# Side-chain changes in a minibinder against D-aminoacyl-tRNA deacylase

The target, D-aminoacyl-tRNA deacylase from Shewanella denitrificans: MIALIQRVKSASVQVDAEIVGKIDSGLLVFLGVEQQDNIEAMEKLATKVISYRIFNDENGKMNLSLKQAGGALLCVSQFTLAADTGRGLRPSFSKAATPEQANHLYEAFIDYCRLQGVETQIGRFGADMQVSLINDGPVTFNLQV

The starting binder, 71 residues long: GVELEPDGSLRLVIRDEDSGEIDFVIIARRNPEDPNEFTLTIAGFFDLSMEELRAAIEEMDKAAAEKLLNQ

In silico complex, binder last:
């Protein structure tokens, strides 16, 4: 399970010119679900994301987690479609979960982050999304389990 | 690469090398509320390669800092 995380001053997701999720300060997360992933992998990745010390303390050092900094999480599913795009033969599609598994673990990831006390906003699974952000840094990491 | 648009925005198009179809597009615009900031907008098939997405975001961040923010 893979998360591309970006520290943001703000971020939002639009679908059909409607904002479906928005945060101020926090993390923008692009979540990728793989074939072998399960609930245990989801919990491990979510814990890693929300505990990662990438927010600046009063001395300008990256010593604070998302929760310690009081930030929100905006999670966007990286949904892989093998259908009709002409992209089904690319090597990256061979590792992707089914849409049903990807959506299940995406929803579980969101619920888990909320249970851990993190304000968690979402995109729309499988939709044509426009993701807008103002980066904070930039600070970008690729996390996986 | 990064292209300057007539409206003053920057555009980066990432294409699949084999099909030529657009994977995703990144647009950078100066924040109208703070001229020292820029907004990124990412659209497309959020396809597969997190490393390509990361690299494209980093390329656009650099270009926007240089061309939109007087750096």
């Amino acid at each position: 399970m893979i998360a591309l995380i970006q520290r943001v001053k703000s971020a939002s997701v639009q679908v059909d010119a409607e904002i479906v999720g928005k945060i101020d300060s926090g993390l923008l997360v692009f979540l990728g679900v793989e074939q072998q992933d399960n609930i245990e992998a989801m919990e491990k990745l979510a814990t890693k994301v929300i505990s990662y010390r990438i927010f600046n303390d009063e001395n300008g050092k990256m010593n604070l987690s998302l929760k310690q900094a009081g930030g929100a999480l905006l999670c966007v599913s990286q949904f892989t479609l093998a259908a009709d795009t002409g992209r089904g033969l690319r090597p990256s599609f061979s590792k992707a979960a089914t849409p049903e598994q990807a959506n299940h673990l995406y929803e579980a990831f969101i619920d888990y982050c909320r249970l851990q006390g993190v304000e968690t906003q979402i995109g729309r699974f499988g939709a044509d999304m426009q993701v807008s952000l103002i980066n904070d840094g930039p600070v970008t990491f690729n996390l996986q389990v | 690469g990064v292209e300057l648009e007539p409206d003053g925005s920057l555009r980066l198009v990432i294409r699949d090398e084999d099909s030529g179809e657009i994977d995703f597009v990144i647009i950078a615009r100066r924040n109208p509320e703070d001229p020292n900031e820029f907004t990124l907008t990412i659209a497309g098939f959020f396809d597969l390669s997190m490393e390509e997405l990361r690299a494209a975001i980093e390329e656009m961040d650099k270009a926007a800092a240089e061309k939109l923010l007087n750096q």

All structures and binding effects here come from computation, not measurement.

The site centres on a target strand. Binder Leu40 and Ile42, on strand 4, form backbone hydrogen bonds with target Leu133 and Val131. The binder's helix lays Met50 and Leu53 against a hydrophobic patch around target Leu4 and Phe30. The binder loop between strand and helix meets target Gln78 and Arg87, while binder Asp23 and Asp47 form salt bridges with target Arg90.

## Step 1: E21D and D23P

E21D with D23P yields a binder predicted to grip the target far less firmly than the start. Binder Glu21 only grazes target Arg87, but Asp23, on strand 3, pairs with target Arg90. Proline removes that charge and a backbone NH, so it may also disrupt the sheet. The variant has no reliable pose, and neither change is isolated. Both are dropped.

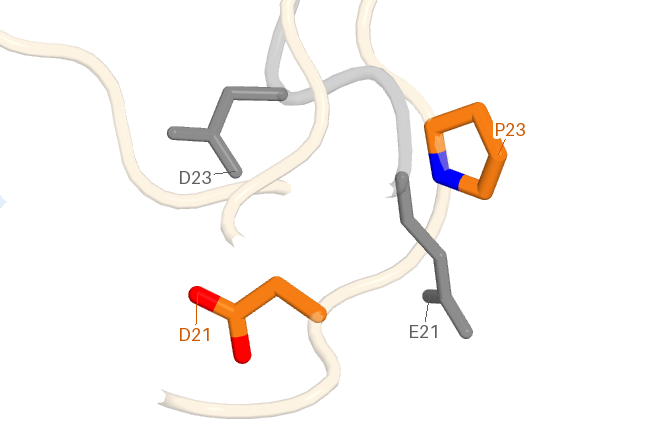
E21D and D23P, with the old binder overlaid on the new pose, old side chains gray and new ones orange; target residues, blue in close-ups, are too distant to appear. Only one of the repeated predictions is pictured each time, with dashes for its possible hydrogen bonds; the discussion ignores those that don't recur across predictions.

## Step 2: L40I and D47A

With L40I and D47A, the binder is expected to bind far less tightly. Binder Leu40 originally rests against target Leu133, and Asp47 touches target Arg87, Arg90 and Phe93. Disturbing strand and loop together may be too much, but there is no trustworthy pose to check. The start remains the running best.

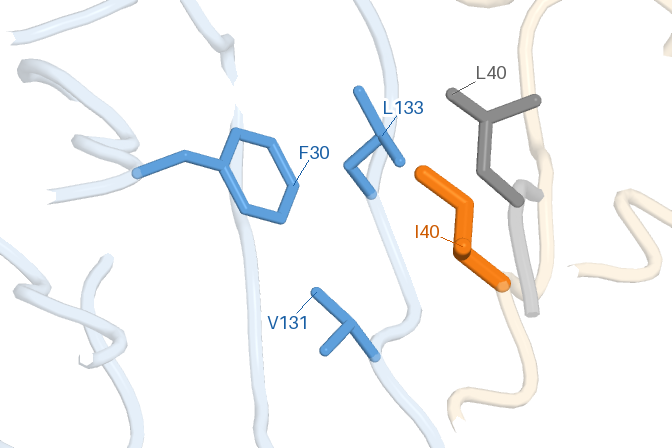
L40I beside target Phe30, Val131 and Leu133, with the old binder overlaid on the new pose.

## Step 3: T39I

Next to the running best, the T39I variant is predicted to bind about equally well. Both side chains lie against target Ile134, and both are beta-branched, which suits a strand. Elsewhere, binder Glu21 gains a hydrogen bond to target Arg87 while binder Leu48 loses one to target Gln78, possibly an even trade. The change is not kept.

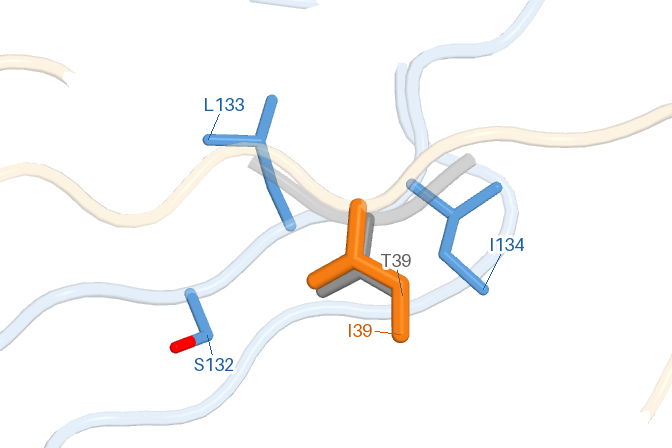
T39I with target Ser132, Leu133 and Ile134.

## Step 4: L53M

The binder with L53M is predicted to outbind the running best. This helix position contacts target Leu4 and Phe30 either way, but the longer, more flexible methionine may fit the patch better. Binder Ile42 also gains contact with target Leu133, and binder Arg54 with target Asn142. L53M carries forward.

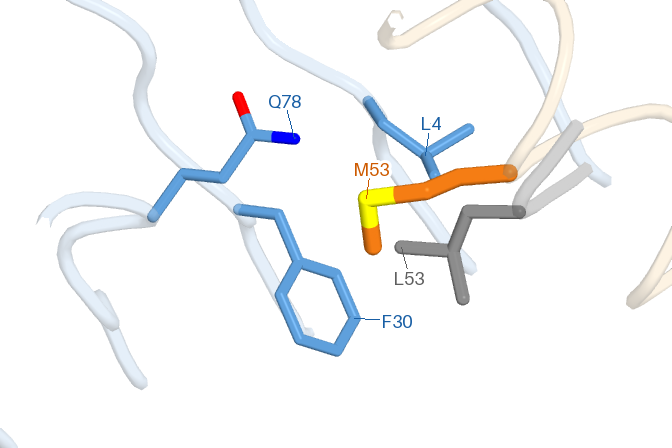
L53M with target Leu4, Phe30 and Gln78.

## Step 5: L40I

L40I yields a binder whose modelled grip is probably less firm than the running best's. The backbone hydrogen bond and packing with target Leu133 survive, but binder Thr39 loses contact with target Ile134. Branching closer to the backbone may nudge the paired strand. Leucine stays.

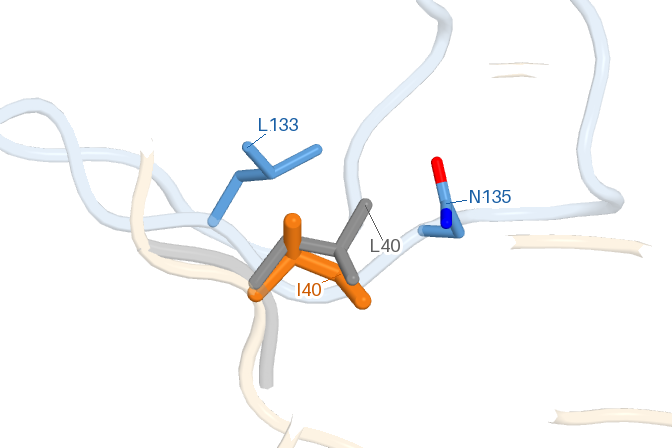
L40I with target Leu133 and Asn135.

## Step 6: F46G

With F46G, the binder is expected to bind about as tightly. The loop's phenylalanine leans on target Gln78, whereas glycine only brushes target Gln78 and Thr80. Binder Glu21 and Ile22 gain backbone hydrogen bonds to target Arg87, while binder Asp23 loses its salt bridge to target Arg90. The ring looks dispensable, but the running best is unchanged.

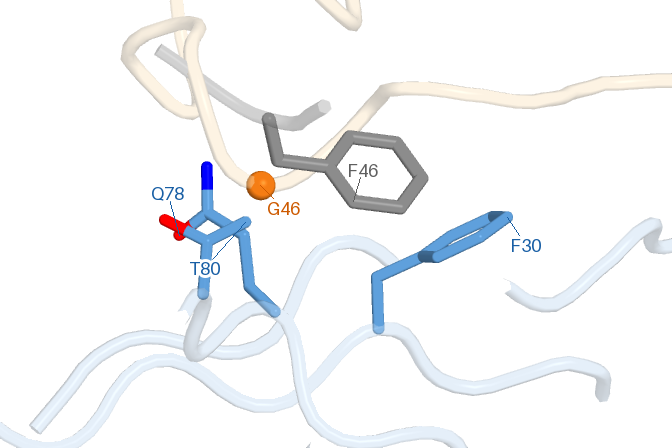
F46G with target Phe30, Gln78 and Thr80.

## Step 7: L48V and A65Q

Next to the running best, the variant with L48V and A65Q is predicted to bind worse. Binder position 48 keeps its backbone hydrogen bond to target Gln78, and helix position 65 makes no lasting target contact in either form. However, binder Thr39, Ile42 and Met53 lose their packing against target Ile134, Leu133 and Leu4, respectively. Either change might alter how the binder sits, and neither is kept.

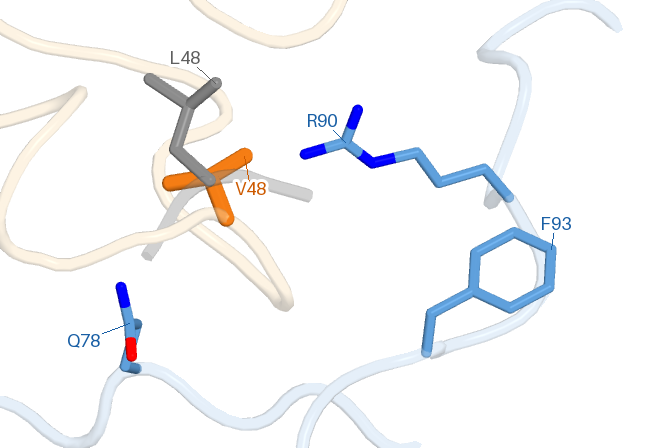
L48V with target Gln78, Arg90 and Phe93.

## Step 8: T39I and D61N

The binder with T39I and D61N slightly outbinds the running best in the prediction. Binder Ile39 still meets target Ile134. On the binder's helix, Asn61 keeps the aspartate's hydrogen bond to target Asn135 and its contact with target Pro138. A neutral amide may suit these uncharged partners. T39I alone made little difference, but that was before L53M, so the credit is uncertain. Both carry forward.

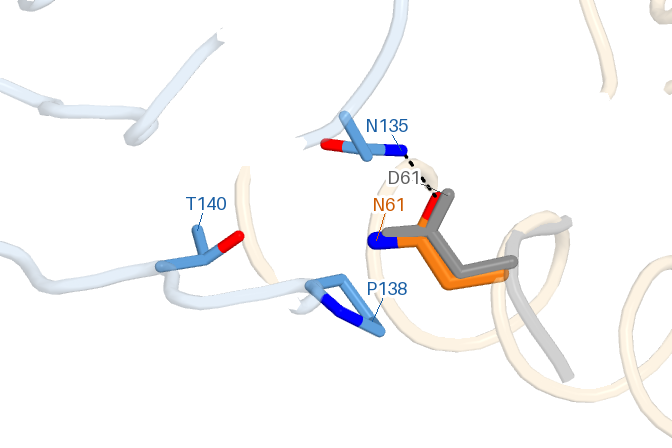
D61N with target Asn135, Pro138 and Thr140.

## Step 9: D47A

D47A yields a binder predicted to grip slightly less firmly. In the running best, Asp47 only skims target Gly88, Leu89 and Arg90, and alanine retains just a faint touch on that arginine. Binder Phe45 gains contacts with target Gln78 and Val131, while binder Ile42 loses target Phe30. These mixed shifts do not clearly explain the dip. The change is set aside.

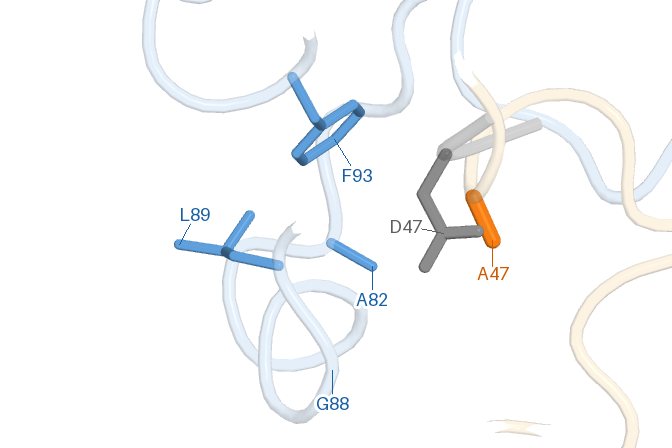
D47A with target Ala82, Gly88, Leu89 and Phe93.

## Step 10: L40I and F46G

With L40I and F46G, the binder is expected to bind about as tightly as the running best. Binder Ile40 preserves the pairing with target Leu133, and position 46 has little contact before or after. Binder Phe45 engages target Gln78 and Val131, but binder Met50 loses target Leu31 and Asn142. Gains and losses may cancel, and the pair is not kept.

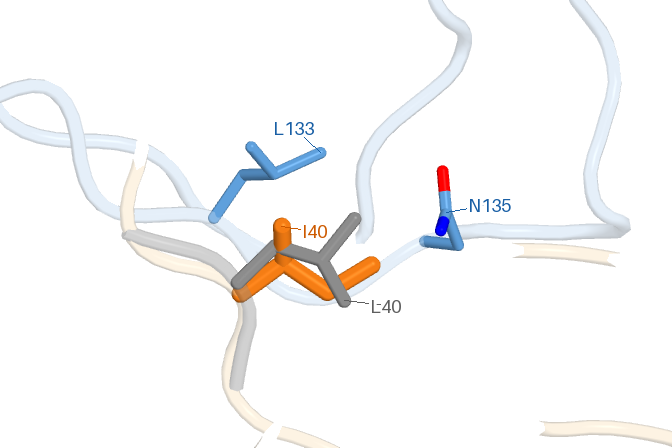
L40I beside target Leu133 and Asn135.

## Step 11: F46G

Next to the running best, the F46G variant is predicted to bind slightly better. Here binder Phe46 merely grazes target Leu81 and Ala82, so there is less packing to lose than in step 6. Glycine hardly touches the target, but its flexibility may help binder Phe45, which gains a backbone hydrogen bond to target Gln78 and packing against target Val131. Those contacts also appear in steps 9 and 10, so they do not guarantee a gain. F46G carries forward.

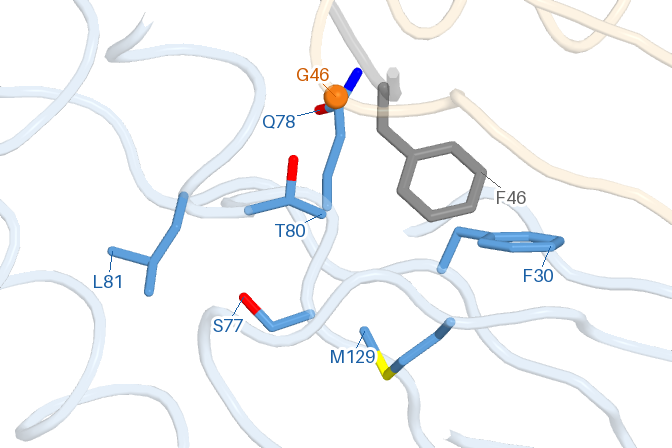
F46G with target Phe30, Ser77, Gln78, Thr80, Leu81 and Met129.

## Step 12: D47A

The binder with D47A roughly matches the running best in predicted binding. Binder position 47 now hydrogen-bonds to target Arg90 through its backbone, which alanine does too. Binder Asp16, Ser19 and Glu21 gain contact with target Arg87, while binder Ile42 loses target Phe30. The running best stays as it is.

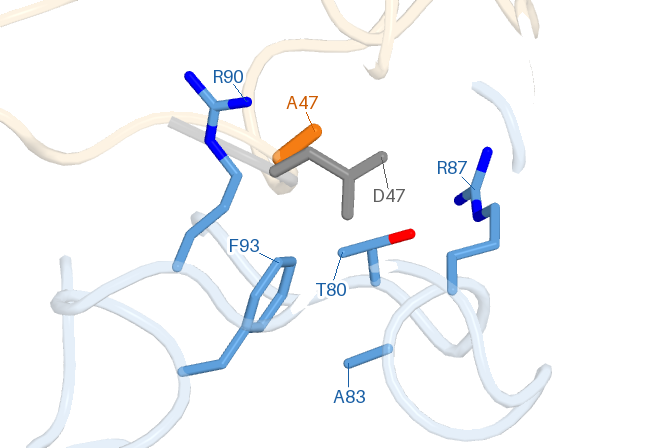
D47A with target Thr80, Ala83, Arg87, Arg90 and Phe93.

## Step 13: F38Y and D47A

F38Y with D47A yields a binder computed to grip slightly more firmly. On binder strand 4, either ring at position 38 only brushes target Leu133 and Ile134. Binder position 47 goes from a backbone hydrogen bond with target Arg90 to a glancing touch. D47A alone is about neutral on this background, which points to the tyrosine or the combination, though the contacts do not explain the gain. Both carry forward.

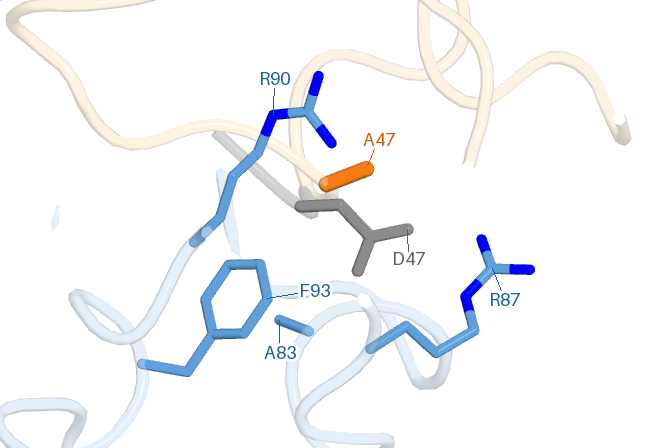
D47A with target Ala83, Arg87, Arg90 and Phe93.

## Step 14: S19G and L40I

With S19G and L40I, the binder is expected to bind less tightly. Binder loop position 19 has no stable target contact either way. Binder Ile40 still pairs with target Leu133, but binder Ile42 loses its packing on that residue. Isoleucine may again shift the strand, or glycine may loosen its loop. Both are dropped.

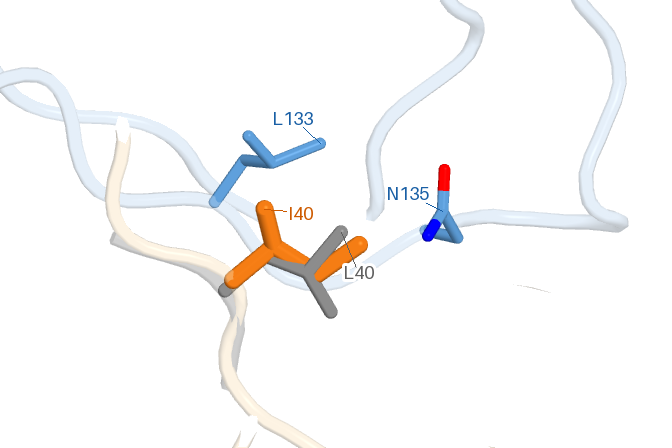
L40I near target Leu133 and Asn135.

## What this target wants

The best design overall comes from step 13. It carries F38Y, T39I, F46G, D47A, L53M and D61N, and is predicted to bind far better than the start, with a confidently modelled interface.

Its sequence: GVELEPDGSLRLVIRDEDSGEIDFVIIARRNPEDPNEYILTIAGFGALSMEEMRAAIEEMNKAAAEKLLNQ

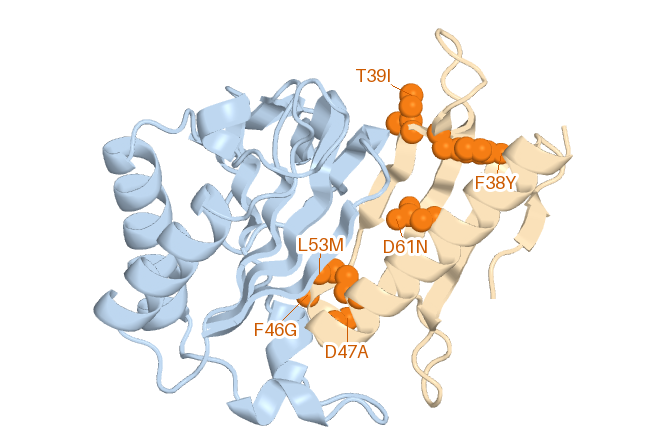
The whole final complex, target pale blue and binder pale orange, with side chains that differ from the start as orange spheres.

The predictions favor a binder strand that pairs through Leu40 and Ile42 with target Leu133 and Val131. Alongside, binder Ile39 covers target Ile134, and binder Thr41 hydrogen-bonds to target Ser132.

They also favor flexible hydrophobic side chains, binder Met50 and Met53, on the patch around target Phe30, joined by the ring of binder Phe45. Polar contacts surround this core: binder Asn61 meets target Asn135, binder Glu37 pairs with target Lys9, and binder Glu21, Asp23 and Glu52 supply negative charge to target Arg87 and Arg90. Binder positions 46 and 47 can be small, though the effect depends on the surrounding sequence.

The predictions argue against isoleucine at binder position 40, which appears in no improved variant. E21D with D23P and L48V with A65Q are also best avoided, although that evidence applies only to the pairs.